User: The target is the DUF4142 domain-containing protein from Sphingomonas crocodyli.

Target sequence: MSAQTYVMKAGASDLYEKTASQIALESTTNPGVKSFATMMVSDHSQSSAKVKAAAAKSGLTVKPPVLEPKQQSMIAALRATKGPARDALYISQQKAAHQEALALHQSYGKSGTSVPLKTAAGEIVPVVQHHIEILAKMK

Starting nanobody, numbered sequentially along the chain: QVQLQESGGGLVQAGGSLRLSCKASGITISDYLMTWYRQAPGKERELVALIFGDITVNTVDSVKGRFTISRDNVQNTVYLEMNNLKPEDTAVYYCNAVAMRGRDLYWGQGTQVTVSS

Structure prediction before any mutation:
Amino acid sequence: MSAQTYVMKAGASDLYEKTASQIALESTTNPGVKSFATMMVSDHSQSSAKVKAAAAKSGLTVKPPVLEPKQQSMIAALRATKGPARDALYISQQKAAHQEALALHQSYGKSGTSVPLKTAAGEIVPVVQHHIEILAKMK
Amino acid sequence: QVQLQESGGGLVQAGGSLRLSCKASGITISDYLMTWYRQAPGKERELVALIFGDITVNTVDSVKGRFTISRDNVQNTVYLEMNNLKPEDTAVYYCNAVAMRGRDLYWGQGTQVTVSS
């Protein structure tokens, strides 16, 4: 995976996470979902800043992130659901998306060619692992 | 190879009913978020109903009480039961499958529904 592809995928991942979590926060009455979604907005904003700074050190031009087609469909599904169904769908999406995010950052941290981006990926891995641990305790 | 094949569209008078089917091959639909979208001429594609797992079944407000989504896991088919059809329901209806894990996203070819006044 090239440095440019990693930056694009990491940016899309963080944009999805922030967007999905903001939708959950608009409606949720579940304290666990509210706490988790708040953390997602904060932590994935910090992850995006790390990747952007590392990309700049690697001489890359960073374009604003865009959602991938699957991520657009997942966001549309969240907007179309309400109440406890939205919360349930959100948590299901979060479990899958974080497994994918973990694989993305681990892979680049091991096999990437940009030292600044490898370092950023390595710092993001434990943050994503912590989110996965929280999600495993959620129903 | 994965295919989603919609069927059951056609011309119907206002107040009538249709049942759309989306038969899947190459995936097991119970592992996917299954969604019906529609696109009327000159308009954006809009989600109308979705089904995921045993606890997430929903239709949007504009079709609530008239449309029902269901699935048959043995036949690997998703249905959209449409009742009390109105001319504003005229659109191409698309089946969509999104994997919760991985990058799988699939669309059907669409089936035309035309509701005459």
């Amino acid at each position: 995976m090239s440095a440019q592809t990693y930056v694009m995928k990491a940016g899309a991942s963080d944009l999805y996470e922030k967007t999905a979590s903001q939708i959950a926060l608009e409606s949720t009455t579940n304290p666990g979902v509210k706490s988790f979604a708040t953390m997602m907005v904060s932590d994935h904003s910090q992850s995006s800043a790390k990747v952007k700074a590392a990309a700049a050190k690697s001489g890359l031009t960073v374009k604003p992130p865009v959602l991938e087609p699957k991520q657009q469909s997942m966001i549309a599904a969240l907007r179309a659901t309400k109440g406890p169904a939205r919360d349930a769908l959100y948590i299901s999406q979060q479990k899958a998306a974080h497994q994918e995010a973990l694989a993305l950052h681990q892979s680049y941290g091991k096999s990437g060619t940009s030292v600044p981006l490898k370092t950023a990926a390595g710092e993001i891995v434990p943050v994503v692992q912590h989110h996965i641990e929280i999600l495993a305790k959620m129903k | 190879q994965v295919q989603l094949q919609e069927s059951g569209g056609g011309l119907v008078q206002a107040g009538g009913s249709l049942r759309l089917s989306c038969k899947a091959s190459g995936i097991t639909i119970s592992d996917y978020l299954m969604t019906w979208y529609r696109q009327a001429p000159g308009k954006e594609r809009e989600l109308v109903a979705l089904i995921f797992g045993d606890i997430t079944v929903n239709t949007v407000d504009s079709v609530k009480g008239r449309f029902t989504i269901s699935r048959d896991n043995v036949q690997n088919t998703v249905y959209l039961e449409m009742n009390n059809l109105k001319p504003e329901d005229t659109a191409v209806y698309y089946c969509n499958a999104v994997a919760m894990r991985g990058r799988d996203l699939y669309w059907g070819q669409g089936t035309q529904v035309t509701v005459s006044s």

Expert: The structures here are computed rather than measured, so every effect on binding is a prediction.

User: What does p.Arg103Asp do in the binder's CDR3 loop?

Expert: It is predicted to be helpful, and this variant becomes the reference. Arg103 puts a positive charge near the target's Lys9, whereas Asp103 just grazes target Lys70. Relief of charge repulsion is a plausible reason. The binder also gains a backbone hydrogen bond from Met100 to target Lys70, and Arg101 settles against target Gln99.

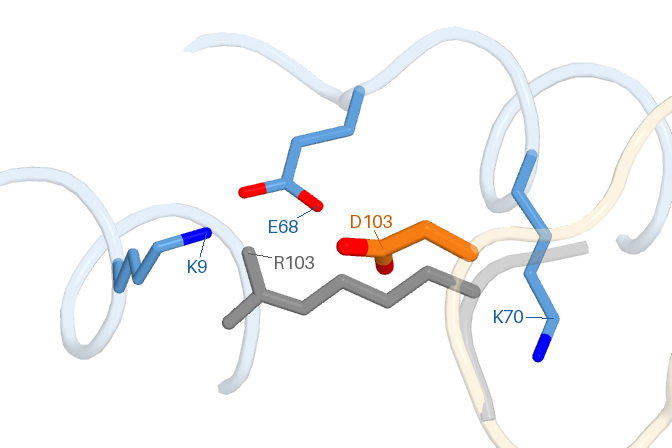
The p.Arg103Asp swap, with the old side chain gray, the new one orange, and target Lys9, Glu68 and Lys70 blue. Only one of the repeated predictions is pictured each time, with dashes for its possible hydrogen bonds; the description keeps to bonds found in a majority of the models.

User: And p.Phe52Leu, in CDR2?

Expert: This swap is predicted to be harmless but brings no gain, so the reference stays. Phe52 rests against target Ser92, while the smaller leucine only brushes Ser92 and Leu89. Binder Leu50 also loses target Thr81. The aromatic ring seems dispensable in this setting.

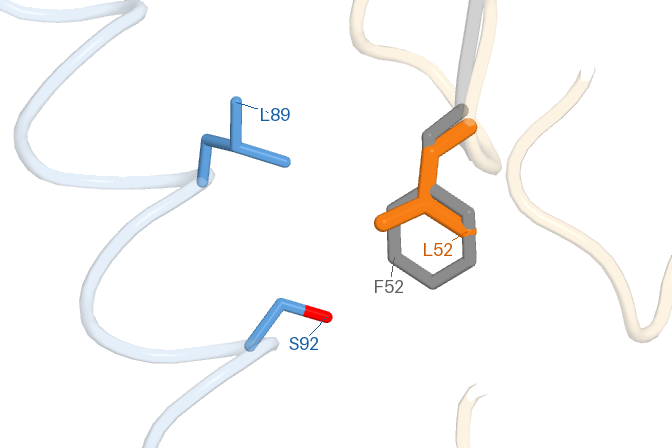
The p.Phe52Leu swap beside target Leu89 and Ser92.

User: How does p.Ala99Glu fare in CDR3?

Expert: It is predicted to be harmful and is dropped. Alanine and glutamate both hydrogen-bond through their backbone to target Lys70, so the contacts do not explain the loss.

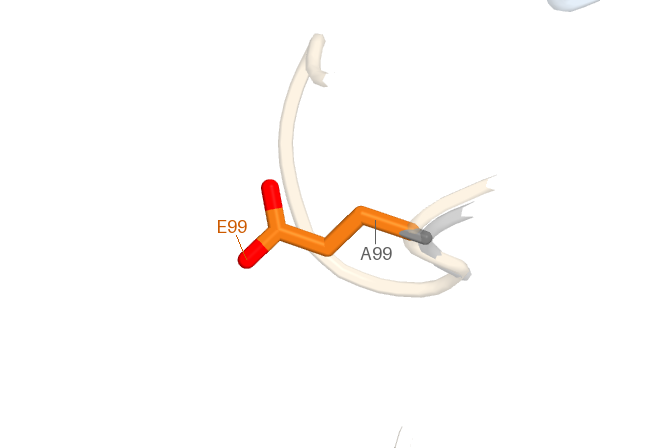
A close-up of p.Ala99Glu.

User: What about p.Ser30Asp in CDR1?

Expert: The prediction is neutral, and Ser30 stays. Neither residue has a lasting contact with the target, which probably leaves the added charge little to act on.

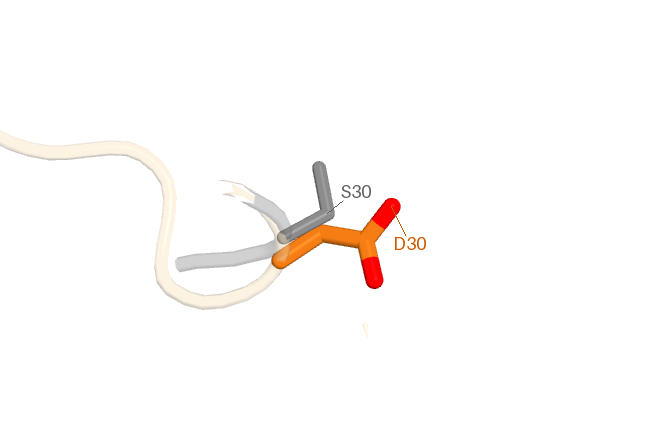
A close-up of p.Ser30Asp.

User: What happens with p.Leu50Ser in CDR2?

Expert: That is predicted to be very harmful, so Leu50 is kept. Leucine lies against target Ala77 and Thr81, but with serine the binder cannot be placed reliably on the target. A small polar side chain probably cannot cover this patch as leucine does.

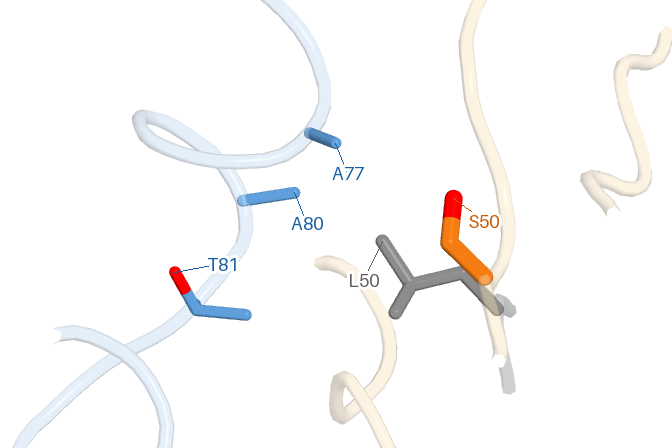
The p.Leu50Ser swap with target Ala77, Ala80 and Thr81.

User: Suppose CDR2 takes p.Thr56Val and p.Asn58Thr together?

Expert: The pair is predicted to be helpful, and both swaps join the reference. Neither old residue holds a steady contact, whereas Val56 meets target Leu89 and Thr58 meets target Thr81. Their binder neighbors adjust: Phe52 gains Leu89 as Ile55 loses it, and Val57 gives up Thr81.

Valine replaces a hydroxyl with a methyl, which should suit a leucine partner, and threonine offers a methyl that asparagine lacks. Neither swap can be credited alone.

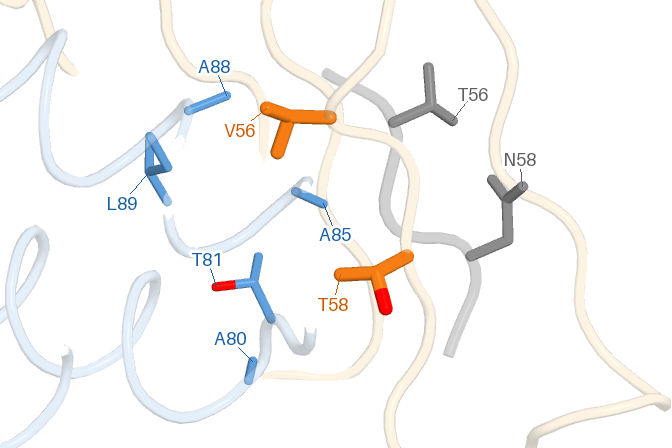
The p.Thr56Val and p.Asn58Thr swaps near target Thr81, Ala85 and Leu89.

User: What about p.Leu33Tyr in CDR1 with p.Ile55Leu in CDR2?

Expert: Together they are predicted to be very harmful, and neither is kept. Leu33 only skims target Ala77, while Tyr33 reaches target Leu89 and hydrogen-bonds to Ser92, including its backbone. Leu55 keeps isoleucine's contact with target Ala88 and adds Leu89.

Other binder contacts shift: Leu47 trades target Ala76 and Ala80 for Ala77, which Leu50 loses. The new hydrogen bonds may come at the cost of the wider fit, though this variant cannot separate the two swaps.

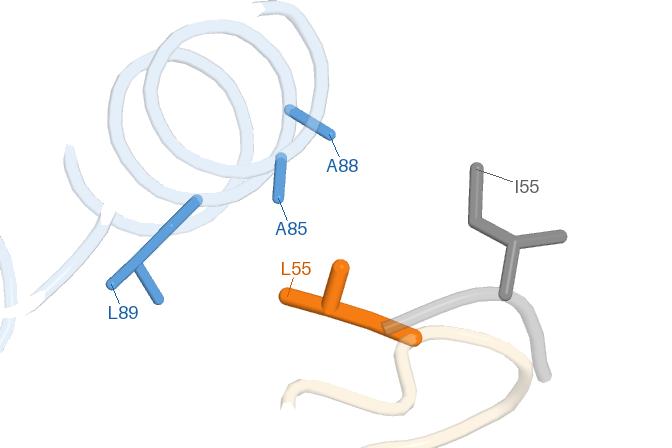
The p.Ile55Leu swap near target Ala85, Ala88 and Leu89, with the old binder overlaid on the new pose.

User: And p.Leu33Phe alone?

Expert: This too is predicted to be very harmful, so Leu33 remains. The ring presses on target Leu89 and Gln93, but binder Leu47, Leu50 and Phe52 lose target Ala76, Thr81 and Leu89, respectively. Both aromatic variants suggest that bulk at position 33 disturbs how the binder sits.

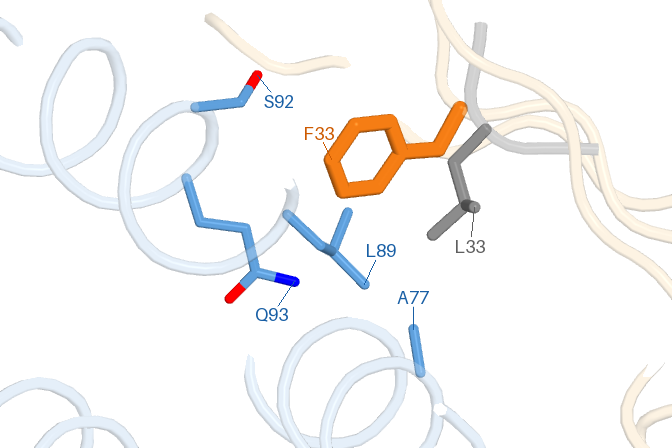
The p.Leu33Phe swap with target Ala77, Leu89, Ser92 and Gln93.

User: What does p.Thr58Pro do in CDR2?

Expert: Proline is predicted to be harmful, and Thr58 stays. The position loses its contact with target Thr81, and binder Phe52 and Val56 both come off target Leu89. Proline's constrained backbone may reshape this stretch.

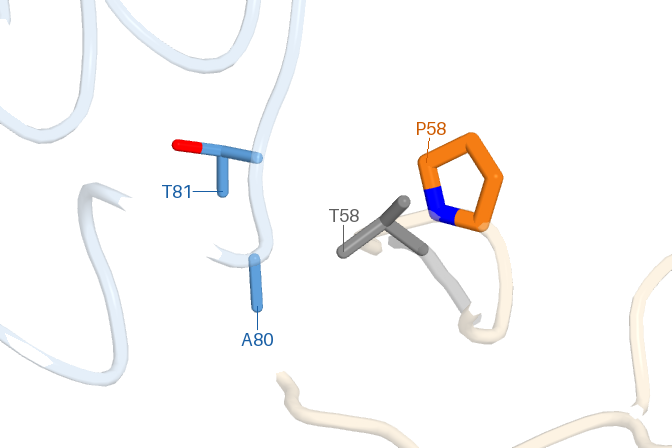
The p.Thr58Pro swap beside target Ala80 and Thr81.

User: How about p.Leu50Tyr?

Expert: It is predicted to be harmful and is set aside. Tyrosine keeps target Ala77, hydrogen-bonds to its backbone and touches Leu89 in place of Thr81. However, binder Val56 and Thr58 lose target Leu89 and Thr81, and framework Asp61 loses its salt bridge to target Lys82. With serine also disfavored, the site seems to prefer a medium-sized nonpolar side chain.

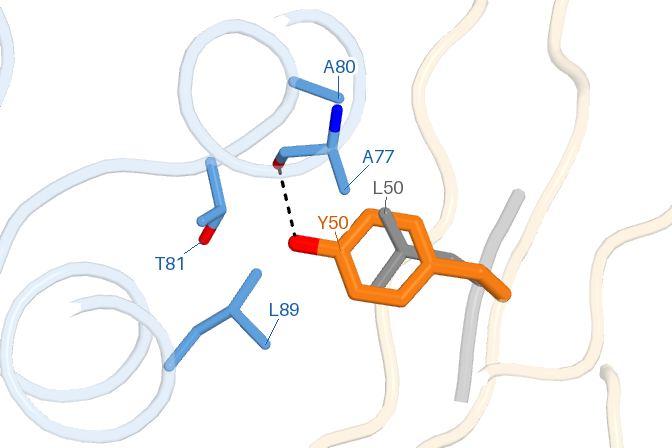
The p.Leu50Tyr swap with target Ala77, Ala80, Thr81 and Leu89.

User: In CDR3, what comes of p.Arg101Leu with p.Gly102Arg?

Expert: The combination is predicted to be harmful, leaving the reference unchanged. Leu101 keeps target Ala96 but loses Gln99. Arg102 retains the backbone hydrogen bond to target Lys70 but not the one to Glu100. Either loss could matter.

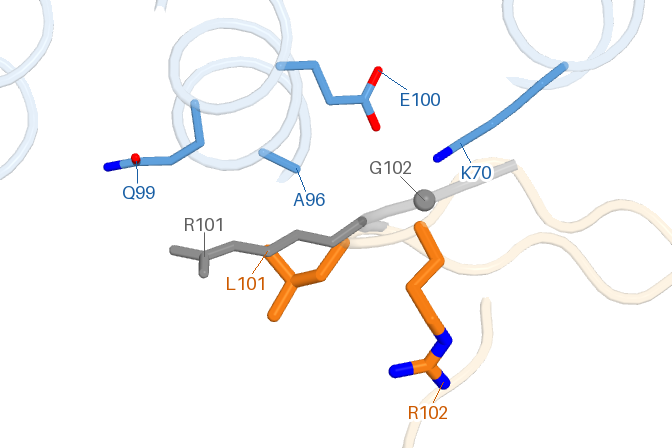
The p.Arg101Leu and p.Gly102Arg swaps with target Lys70, Ala96, Gln99 and Glu100.

User: And p.Asp104Gly, in the same loop?

Expert: Glycine is predicted to be helpful and enters the reference. Asp104 has no stable target contact, and Gly104 only grazes target Lys70, so the contacts explain little. Extra backbone freedom might let the loop settle more easily.

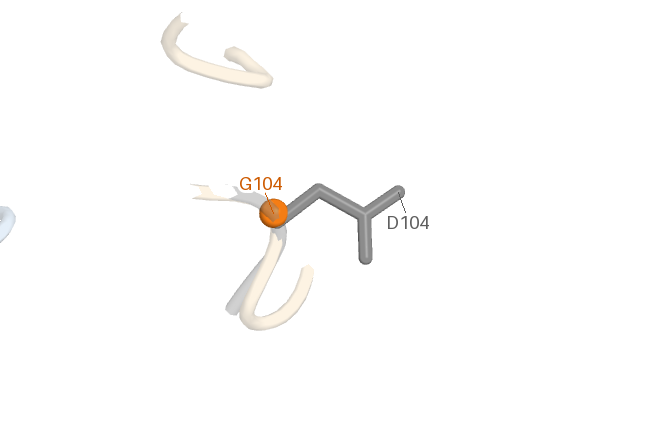
A close-up of p.Asp104Gly.

User: What is the effect of p.Met100His in CDR3?

Expert: It is predicted to be harmful, so Met100 stays. Methionine lies along target Ser92 and Gln93, with a backbone hydrogen bond to Lys70. Histidine keeps Ser92, exchanges Gln93 for Ala96 and loses that bond, while binder Phe52 comes off Ser92. A flexible nonpolar chain may follow this helix better than a polar ring.

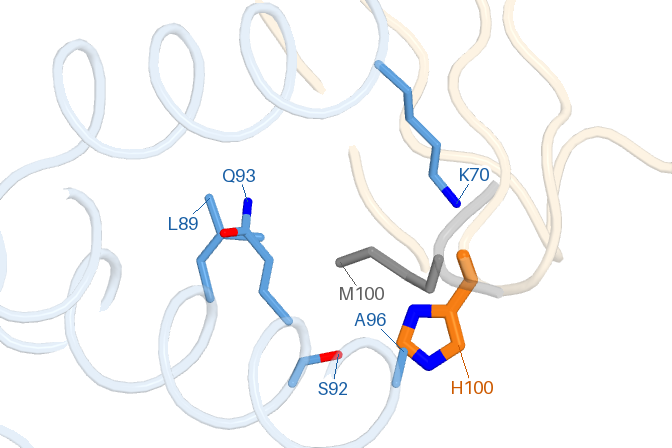
The p.Met100His swap with target Lys70, Ser92, Gln93 and Ala96.

User: What if CDR2 carries p.Phe52Asn and p.Val56Trp?

Expert: This variant is predicted to be very harmful and is discarded. In the reference, Phe52 covers target Leu89 and Ser92, and Val56 covers target Ala85 and Leu89. After the swaps, no trustworthy binding arrangement emerges. Lost nonpolar surface at 52, crowding at 56, or both could be responsible.

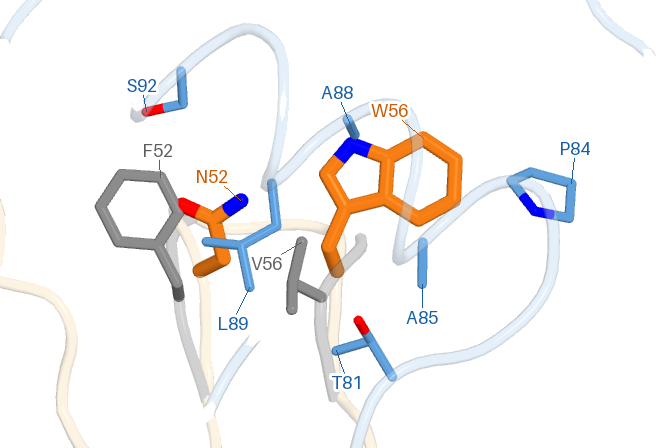
The p.Phe52Asn and p.Val56Trp swaps near target Ala85, Ala88, Leu89 and Ser92.

User: How do p.Arg101Trp and p.Gly104Arg fare together?

Expert: They are predicted to be harmful, and neither carries forward. Trp101 keeps target Gln99 and adds Ala96, while Arg104 loses glycine's light touch on target Lys70. Binder Asp103 also ends up near the negative target Glu68. That repulsion or a stiffer loop may outweigh the added packing, but neither swap is isolated.

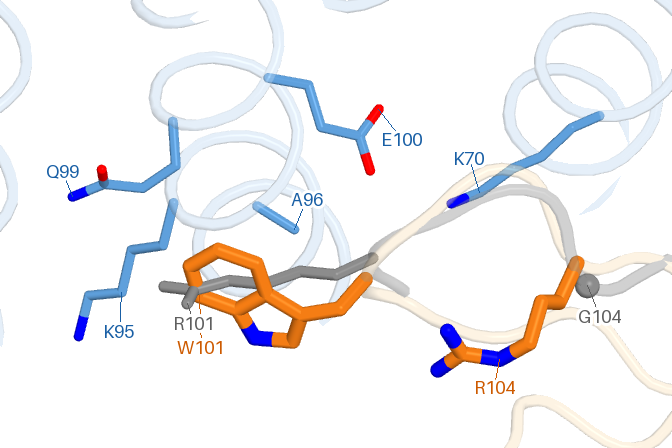
The p.Arg101Trp and p.Gly104Arg swaps with target Lys70, Ala96 and Gln99.

User: What about p.Gly102Ala?

Expert: Alanine is predicted to be harmless, with no advantage, so the reference keeps Gly102. The backbone hydrogen bond to target Lys70 survives, while the one to Glu100 goes. Binder Phe52 and Arg101 lose target Leu89 and Gln99, perhaps offset by binder Leu33 reaching Leu89 and binder Leu105 reaching Lys70.

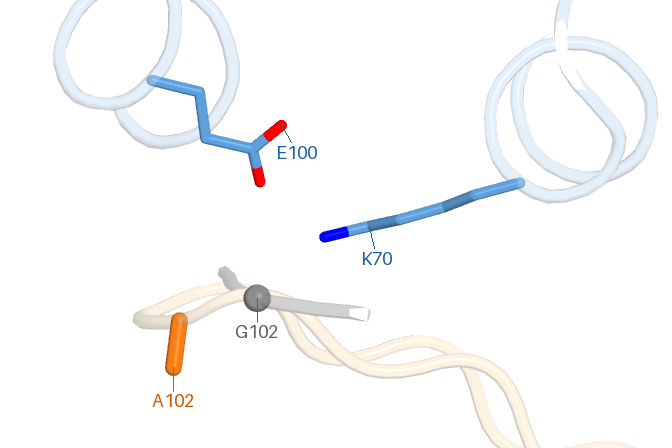
The p.Gly102Ala swap beside target Lys70 and Glu100.

User: And p.Arg101Asp?

Expert: That swap is predicted to be harmful, and Arg101 remains. Arginine leans on target Gln99, whereas the shorter aspartate scarcely reaches target Ala96. In CDR2, Phe52 and Val56 lose target Leu89, and Thr58 loses target Thr81. Arginine's reach and positive charge may suit a site next to target Glu100.

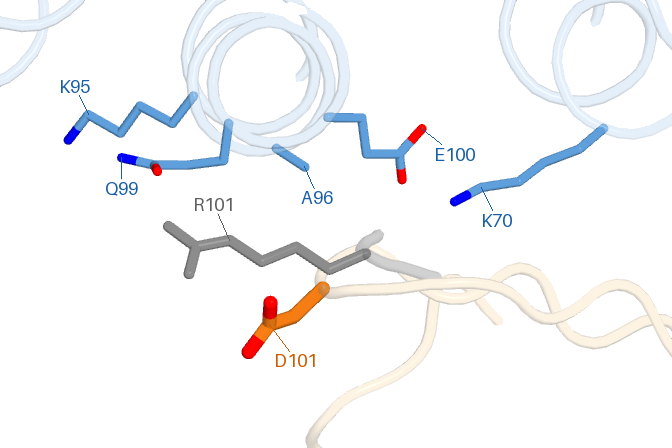
The p.Arg101Asp swap with target Ala96, Gln99 and Glu100.

User: Which design is best overall, and what does this target want from a binder?

Expert: The best carries p.Thr56Val, p.Asn58Thr, p.Arg103Asp and p.Asp104Gly. It is predicted to be far better than the starting nanobody, with a confidently modeled interface.

Final sequence: QVQLQESGGGLVQAGGSLRLSCKASGITISDYLMTWYRQAPGKERELVALIFGDIVVTTVDSVKGRFTISRDNVQNTVYLEMNNLKPEDTAVYYCNAVAMRGDGLYWGQGTQVTVSS

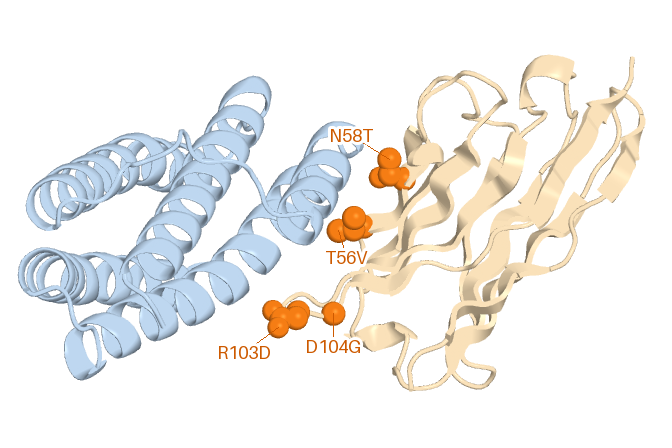
The whole final complex, with the target pale blue, the binder pale orange and side chains that differ from the start as orange spheres.

The predictions favor a largely nonpolar binder face against the target's alanine-rich helices. Framework Leu47 covers target Ala76 and Ala80, and position 50 favors leucine against target Ala77 and Thr81. Binder Phe52, Ile55 and Val56 cover the patch formed by target Ala85, Ala88, Leu89 and Ser92, with leucine tolerated at 52. Compact, branched Val56 and Thr58 are favored as a pair, the latter meeting target Thr81.

In CDR3, the backbones of Ala99, Met100 and Gly102 hydrogen-bond to target Lys70, while Val98 and Leu105 rest on target Lys70 and Pro69. The predictions prefer flexible methionine at 100, long arginine at 101, a small residue at 102, aspartate over arginine at 103, and glycine at 104.

They disfavor aromatic bulk at 33, serine or tyrosine at 50, proline at 58, acidic residues at 99 or 101, histidine at 100, and asparagine at 52 combined with tryptophan at 56. Like charges across the interface appear best avoided, as do new contacts that displace the existing packing.